Q: What surface of nucleoside diphosphate kinase does this 75-residue minibinder cover?
The target sequence is MERTYVMVKPDGVQRNLVGEIITRFERKGYRIAGLKMLRITPEMAEKHYAEHVGKSFYPGLVEYITSGPVVAMVLEGKDVVAGARKMMGATNPAEAGPGTIRGDFGLDIGRNVIHGADSVASAQREMAIYFTEAELLQYEKAVEAWLYE
The starting binder is GPEPNSDTWGDLAQAIRDGFHRALAEAETRAEREAALEQMLEDFRDLKREYPYPDIQRQLSEIVRRLEAELAALQ

Co-folded model of the target and the binder:
Amino acid sequence: MERTYVMVKPDGVQRNLVGEIITRFERKGYRIAGLKMLRITPEMAEKHYAEHVGKSFYPGLVEYITSGPVVAMVLEGKDVVAGARKMMGATNPAEAGPGTIRGDFGLDIGRNVIHGADSVASAQREMAIYFTEAELLQYEKAVEAWLYE
Amino acid sequence: GPEPNSDTWGDLAQAIRDGFHRALAEAETRAEREAALEQMLEDFRDLKREYPYPDIQRQLSEIVRRLEAELAALQ
Repeated sequence: MERTYVMVKPDGVQRNLVGEIITRFERKGYRIAGLKMLRITPEMAEKHYAEHVGKSFYPGLVEYITSGPVVAMVLEGKDVVAGARKMMGATNPAEAGPGTIRGDFGLDIGRNVIHGADSVASAQREMAIYFTEAELLQYEKAVEAWLYE
Repeated sequence: GPEPNSDTWGDLAQAIRDGFHRALAEAETRAEREAALEQMLEDFRDLKREYPYPDIQRQLSEIVRRLEAELAALQ
């Protein structure tokens, strides 16, 4: 079944939104295949932002994303890449609808709470940065009979 | 694909603004404040070139237009 990568960013952790965010994805019915709190290393940041290495703003980008702990998640479910992004709302909170994570909790694009993969390819690449295969779990949930035909 | 994750543009916008505010806090002259604004404008122009997604392009174009006007008003 399709998997995606999402991450509560340092501002989301500092704002005490971790539990709220996990709850929203669980209540949607997505399976949590991996979950951990970590501090992103400069090596991880280099992989995550590989296209931007060498840009004038890159040192500040690394400084931000390594400034505090994040909560990394792998979610699994039907169409979960697109579904999780719908639940997150637009990257710019000013354009995110009410009921979305960014629409409900974000005020500024520079403090937009959460990150999510925008494609299956991005999800696979990002999962590999933050999780080992052993940290990604497969298991059945009793509720699946009530989520899908 | 080889394109950056479209969700990362917010992180980059944040990094650009943080760099501007740091430069502005250290600026002691009008020329230094103007140079900080010019660097931010150049950084947003670079971001616009890297994110070819229509909705992101529209938002970045508005940011660039506003920064161009601010710079022109200082000159």

A: Its first helix lies along the target's Y49, H52, F57, L61 and Y64 and reaches the basic side chains K9, R85 and R102. Its other helices meet the target around K55 and E95. All structures and outcomes here are computed predictions, with no assay behind them. Each mutant is built on and compared with the reference, the best design so far.

Q: The binder's Q39, in helix 2, grazes the target's S56. Would Q39→S bind better or worse than the reference?

A: Neither; the prediction is about the same, so Q39 stays. Serine makes no lasting contact, and the binder's R22 loses a salt bridge to the target's E63. Both contacts seem dispensable.

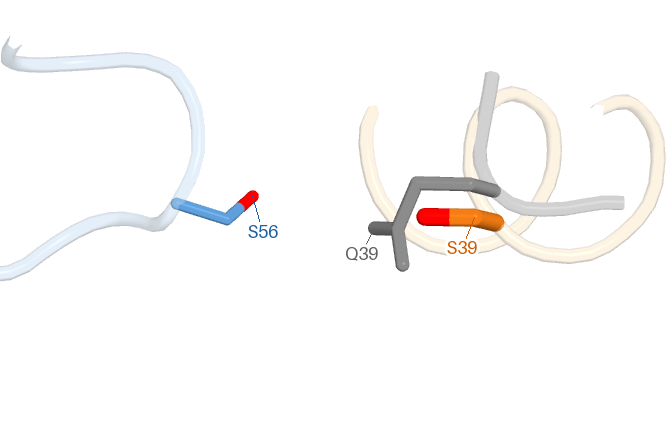
Q39→S is shown near the target's S56, with the old side chain gray, the new one orange and target residues blue. Dashes in these pictures mark polar contacts in a single prediction; only those that persist from model to model count as bonds in the text.

Q: Q14, in binder helix 1, rests against the target's Y64, G110 and R111 and hydrogen-bonds to R111. What is the expected effect of Q14→R?

A: It is expected to enhance binding and becomes the reference. Arginine still lies against Y64 and G110. Its long side chain may suit that surface, but it also puts a positive charge near R111, so the contacts leave the gain unexplained.

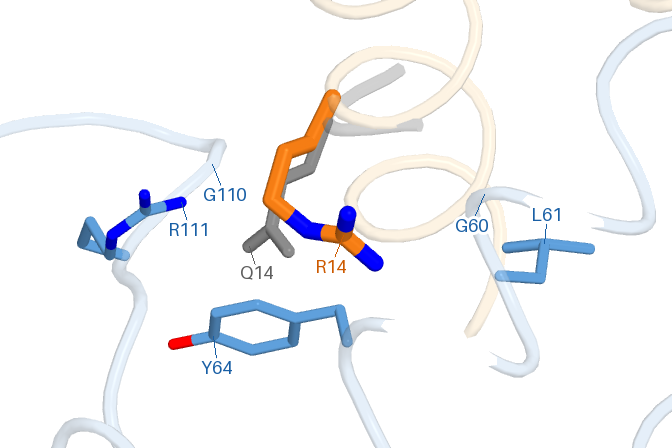
Q14→R is shown with the target's Y64, G110 and R111.

Q: The binder's N5 hydrogen-bonds to the target's G116 backbone and E126, S6 bonds to target D118, and W9 lies on target T91 and I109. Is N5→K/S6→Y/W9→Y likely to make it stickier?

A: No, likely far less sticky, and no reliable complex emerges. Larger residues at 5 and 6 may disrupt closely fitted hydrogen bonds, though the replacements cannot be judged separately.

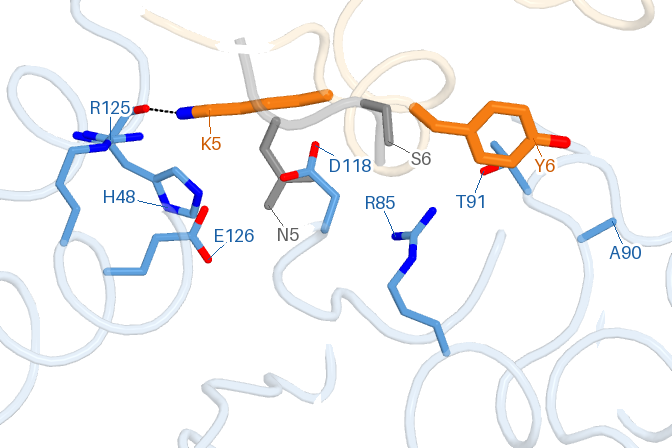
N5→K and S6→Y are shown near the target's D118 and E126.

Q: I'm deciding whether to order Q59→N. This helix 3 glutamine hydrogen-bonds to the target's N92 and touches E95. Better or worse?

A: Neither, it's predicted to be about the same, and Q59 stays. Asparagine bonds to both N92 and E95, so the shorter amide appears to do a similar job.

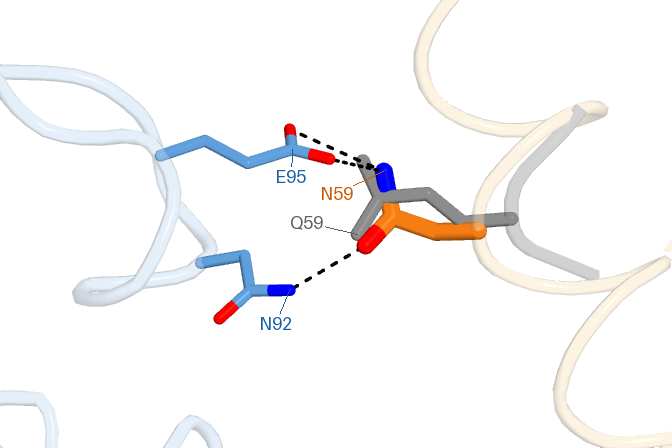
Q59→N is shown with the target's N92 and E95.

Q: I16, in binder helix 1, sits against the target's F57. Would I16→H bind better or worse?

A: Far worse than the reference in the prediction, with no dependable placement of the binder. A polar, flat imidazole is probably a poor substitute for isoleucine's hydrophobic fit against that ring.

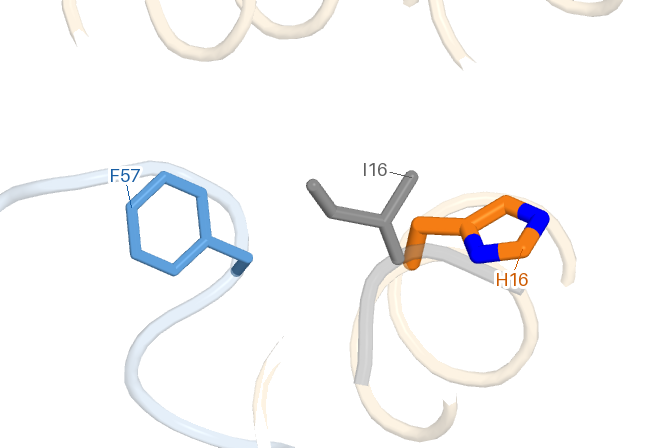
I16→H is shown beside the target's F57.

Q: The binder's T8 touches the target's Y49, I16 touches F57, and Y51 both contacts and hydrogen-bonds to target H52. What should I expect from T8→S/I16→E/Y51→L?

A: It is expected to diminish binding sharply, and the binder's position becomes uncertain. A charge beside F57, a missing methyl at Y49 and the lost bond to H52 could each contribute.

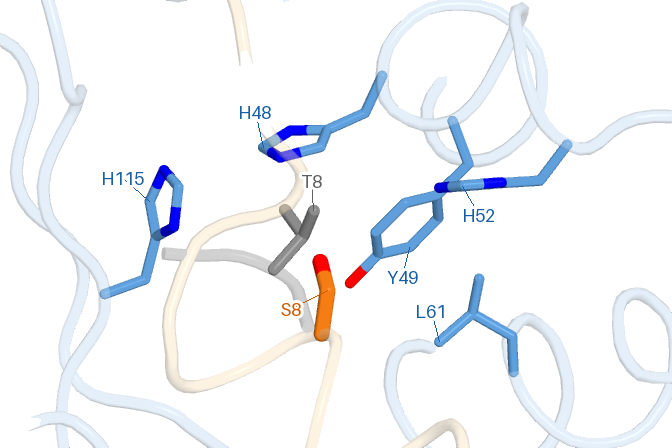
T8→S is shown near the target's Y49 and H52.

Q: The binder's A15 lies against the target's G60 and L61, with I16 on F57 and Y51 on H52. Is A15→W/I16→V/Y51→N likely to be stickier?

A: No, likely much less sticky, with no trustworthy binding geometry. Tryptophan may be too large for alanine's space, while valine and asparagine offer less surface for packing. Their shares of the loss are unknown.

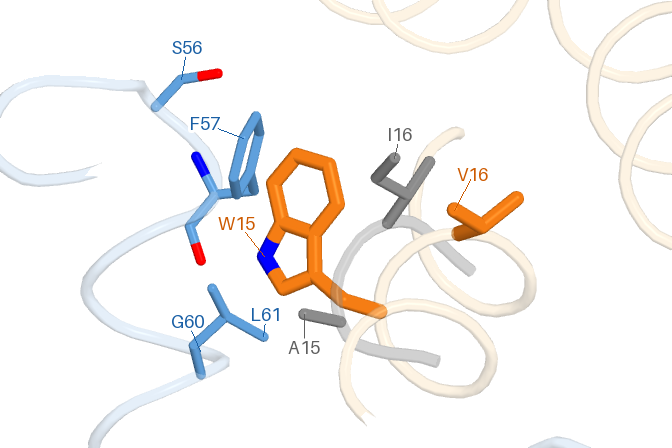
A15→W and I16→V are shown with the target's F57, G60 and L61.

Q: The binder's L12 contacts the target's H52, F57 and L61. In helix 2, E34 has no regular partner, while E50 bonds to target H52 and forms a salt bridge with K55. If I order L12→P/E34→Q/E50→S, is it better or worse?

A: Better; predicted binding improves, and all three replacements enter the reference. P12 keeps contact with H52 and F57, S50 hydrogen-bonds to K55, and Q34 stays off the target. Proline usually strains a helix, though its compact nonpolar ring may fit here. The contacts do not reveal which replacement helps.

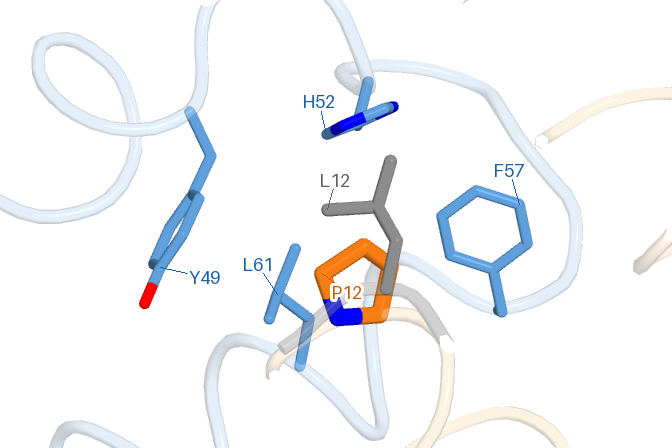
L12→P is shown among the target's Y49, H52, F57 and L61.

Q: The binder's D7 forms salt bridges with the target's R85 and R102 and hydrogen-bonds to T91 and the G116 backbone. L47 brushes target H52 and F57, and Q59 bonds to N92 and E95. How would D7→A/L47→K/Q59→Y compare?

A: Far worse than the reference, by prediction, and without a credible complex. Removing the carboxylate that pairs with the target's arginines is a plausible cause, although the accompanying replacements may also hurt.

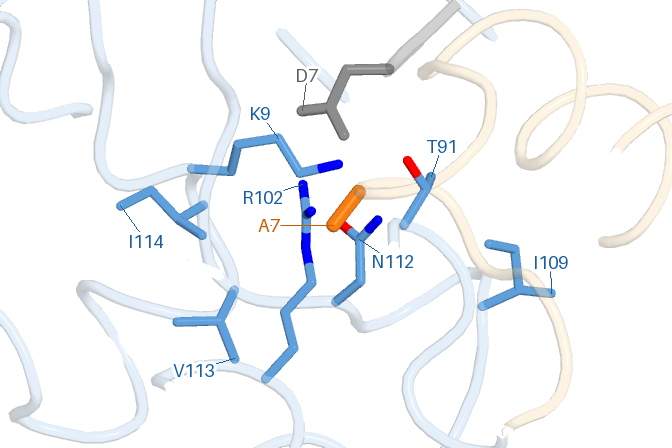
D7→A is overlaid on the earlier design's pose near the target's K9, T91 and R102.

Q: The binder's R14 now lies along the target's Y64, G110 and R111 and bonds to the G110 backbone. I16 meets F57, and Q59 bonds to N92 and E95. What is the expected effect of R14→H/I16→L/Q59→V?

A: It is expected to diminish binding greatly. H14 touches G110 and bonds to R111 but leaves Y64, and V59 loses its partners. L16 still meets F57, yet binder A15 slips off L61 and D43 off F57. The loss may reflect loosening at several places.

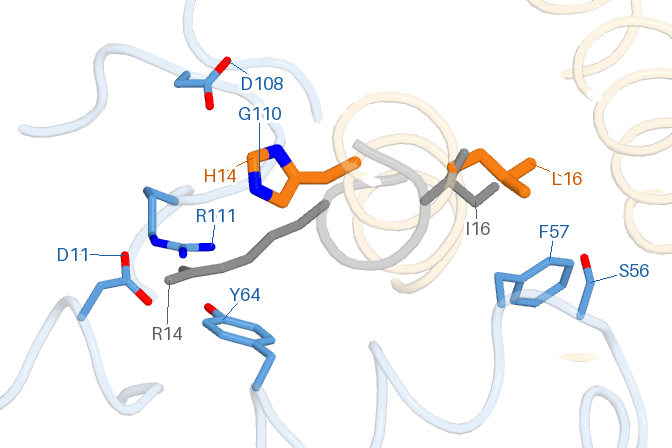
R14→H and I16→L are shown with the target's F57, Y64, G110 and R111.

Q: Take A15→K alone, where the binder's alanine touches the target's G60 and L61. Is it likely to be stickier?

A: No, likely far less sticky, and the binder finds no convincing position. The two helices probably approach too closely here for a long, charged side chain, which would fit the earlier result with tryptophan.

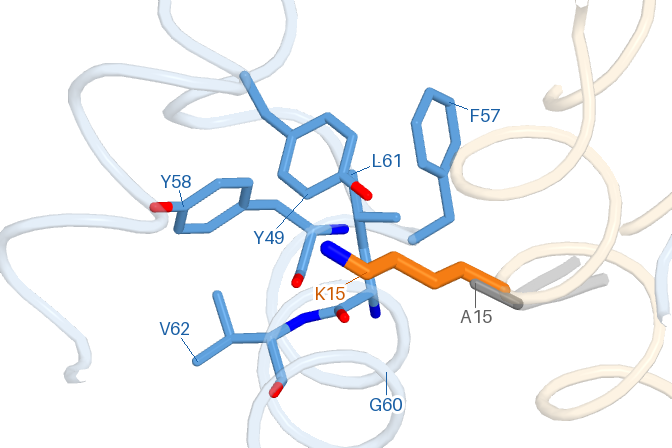
A15→K is overlaid on the earlier design's pose beside the target's F57, G60 and L61.

Q: The binder's N5 bonds to the target's G116 and E126. Its D11 forms a salt bridge with target K9 and bonds to Y49, and its D55 sits near the similarly charged E95. Would ordering N5→R/D11→Q/D55→E get me something better or worse?

A: Worse; predicted binding drops steeply, with no reliable arrangement of the pair. Arginine may not fit asparagine's site, glutamine cannot form the salt bridge, and glutamate keeps the negative charge. No single cause is isolated.

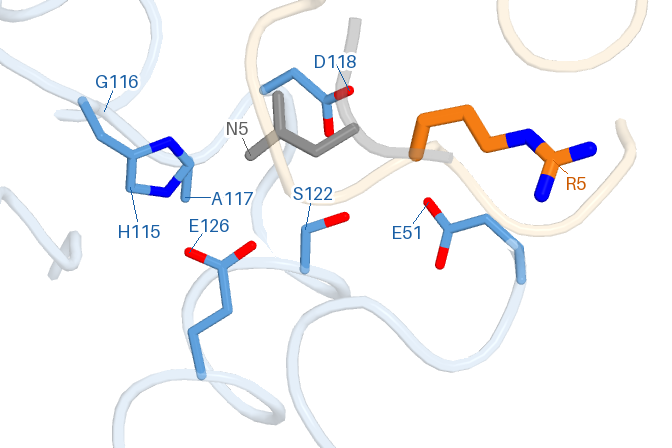
N5→R is shown near the target's G116, D118 and E126.

Q: Binder A15 meets the target's G60 and L61, L47 skims H52 and F57, and Y51 bonds to H52. Would A15→Q/L47→F/Y51→M bind better or worse?

A: It is modelled as far worse than the reference, and its placement is uncertain. Crowding at position 15 is again plausible, as is losing tyrosine's ring and hydroxyl beside H52.

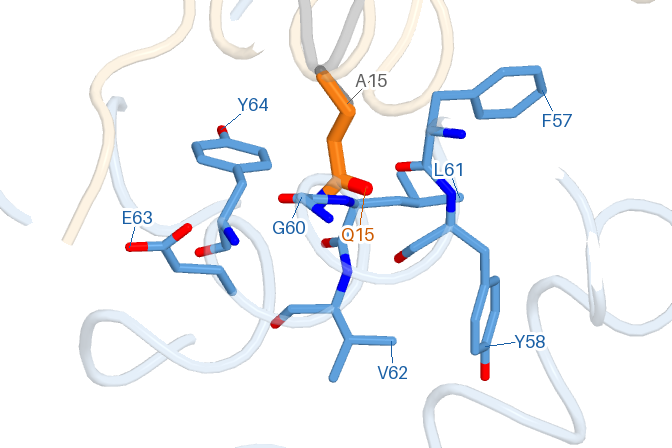
A15→Q is overlaid on the earlier design's pose near the target's G60, L61 and Y64.

Q: The binder's loop residues E3 and P52 have no steady partners, and R22 in helix 1 only grazes the target's E63. What is the expected effect of E3→Q/R22→A/P52→L?

A: It is expected to enhance binding, and this mutant becomes the reference. Q3 lightly touches the target's E51, while A22 and L52 make no lasting contact. Removing a negative charge near E51 might help, but such sparse contacts do not explain the gain.

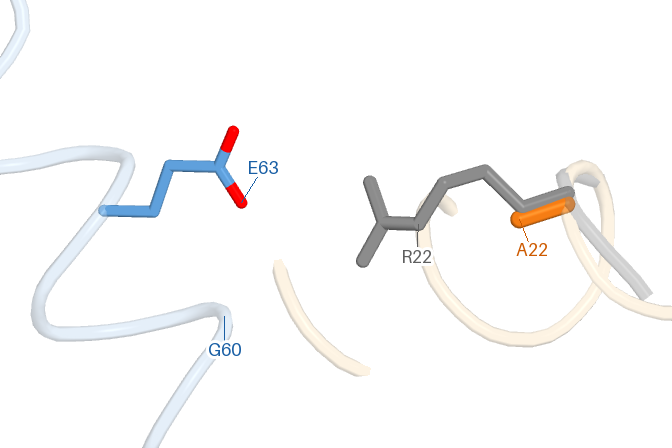
R22→A is shown near the target's G60 and E63.

Q: The binder's D11 pairs with the target's K9, hydrogen-bonds to Y49 and lies against Y49 and Y64. Is D11→Q by itself likely to be stickier?

A: No, likely much less sticky. Glutamine touches K9 and Y64 and bonds to the target's G110 backbone, but the salt bridge and Y49 bond disappear. Binder P12 also loses H52, and R14 loses Y64 and its G110 bond. The short, charged aspartate seems to hold this stretch of helix in place.

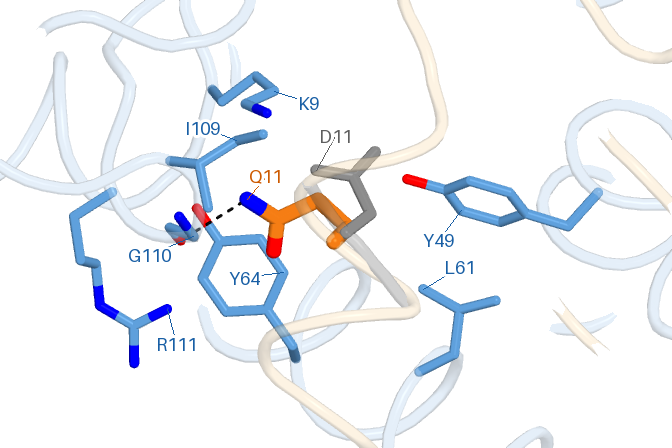
D11→Q is shown among the target's K9, Y49, Y64 and G110.

Q: Binder N5 bonds to the target's G116 and E126, R14 spans Y64, G110 and R111, and Q39 brushes S56. Is N5→S/R14→Q/Q39→T better or worse as one to order?

A: Worse; predicted binding drops a long way. S5 only skims the target's H115, D118 and E126, Q14 keeps just G110, and T39 has no regular partner. Serine is probably too short for asparagine's bonds, and Q14 reverses an earlier gain, but their effects are not separated.

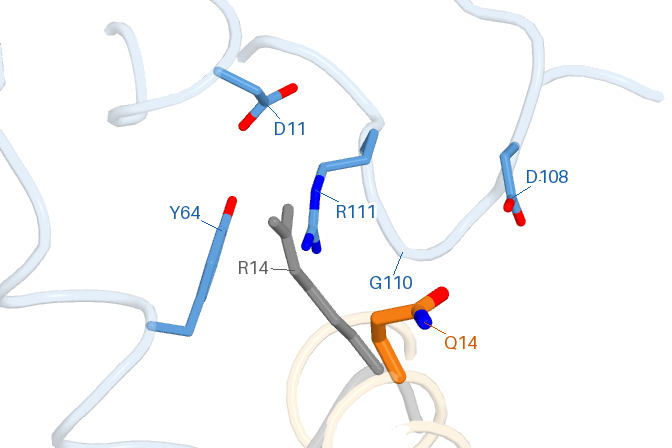
R14→Q is shown with the target's Y64, G110 and R111.

Q: Which design is best overall?

A: The one carrying E3→Q/L12→P/Q14→R/R22→A/E34→Q/E50→S/P52→L. It is predicted to bind far better than the start, with a confidently modelled interface.
Its sequence is GPQPNSDTWGDPARAIRDGFHAALAEAETRAERQAALEQMLEDFRDLKRSYLYPDIQRQLSEIVRRLEAELAALQ

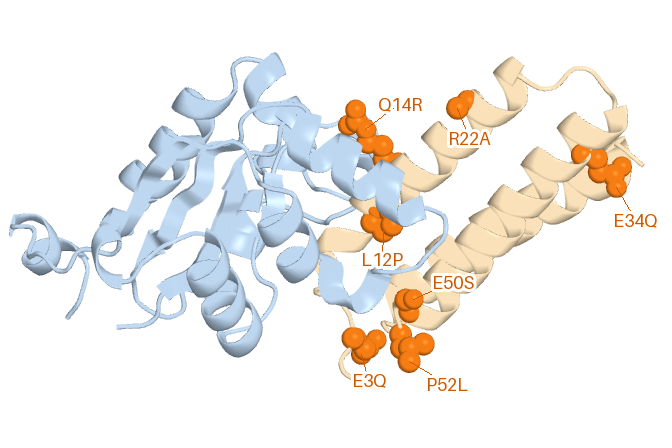
The final complex is shown with the target pale blue, the binder pale orange and side chains that differ from the start as orange spheres.

Q: What does this target want from a binder?

A: The predictions favor a closely fitted first helix. Single replacements give the clearest evidence: aspartate at binder position 11 for the target's K9 and Y49, arginine at 14 along Y64 and G110, small alanine at 15 against G60 and L61, and hydrophobic isoleucine at 16 on F57.

They also favor keeping the binder's D7 for the target's arginines, N5 and S6 for hydrogen bonds around G116 and D118, W9 on T91 and I109, and Y51 on H52, though these change only in combinations. The same caveat applies to P12 and S50. At the edge, position 59 accepts either amide and 39 tolerates serine.

The changes to avoid, on these predictions, are neutralizing binder D11, putting a long or charged side chain at 15, and placing a polar one at 16.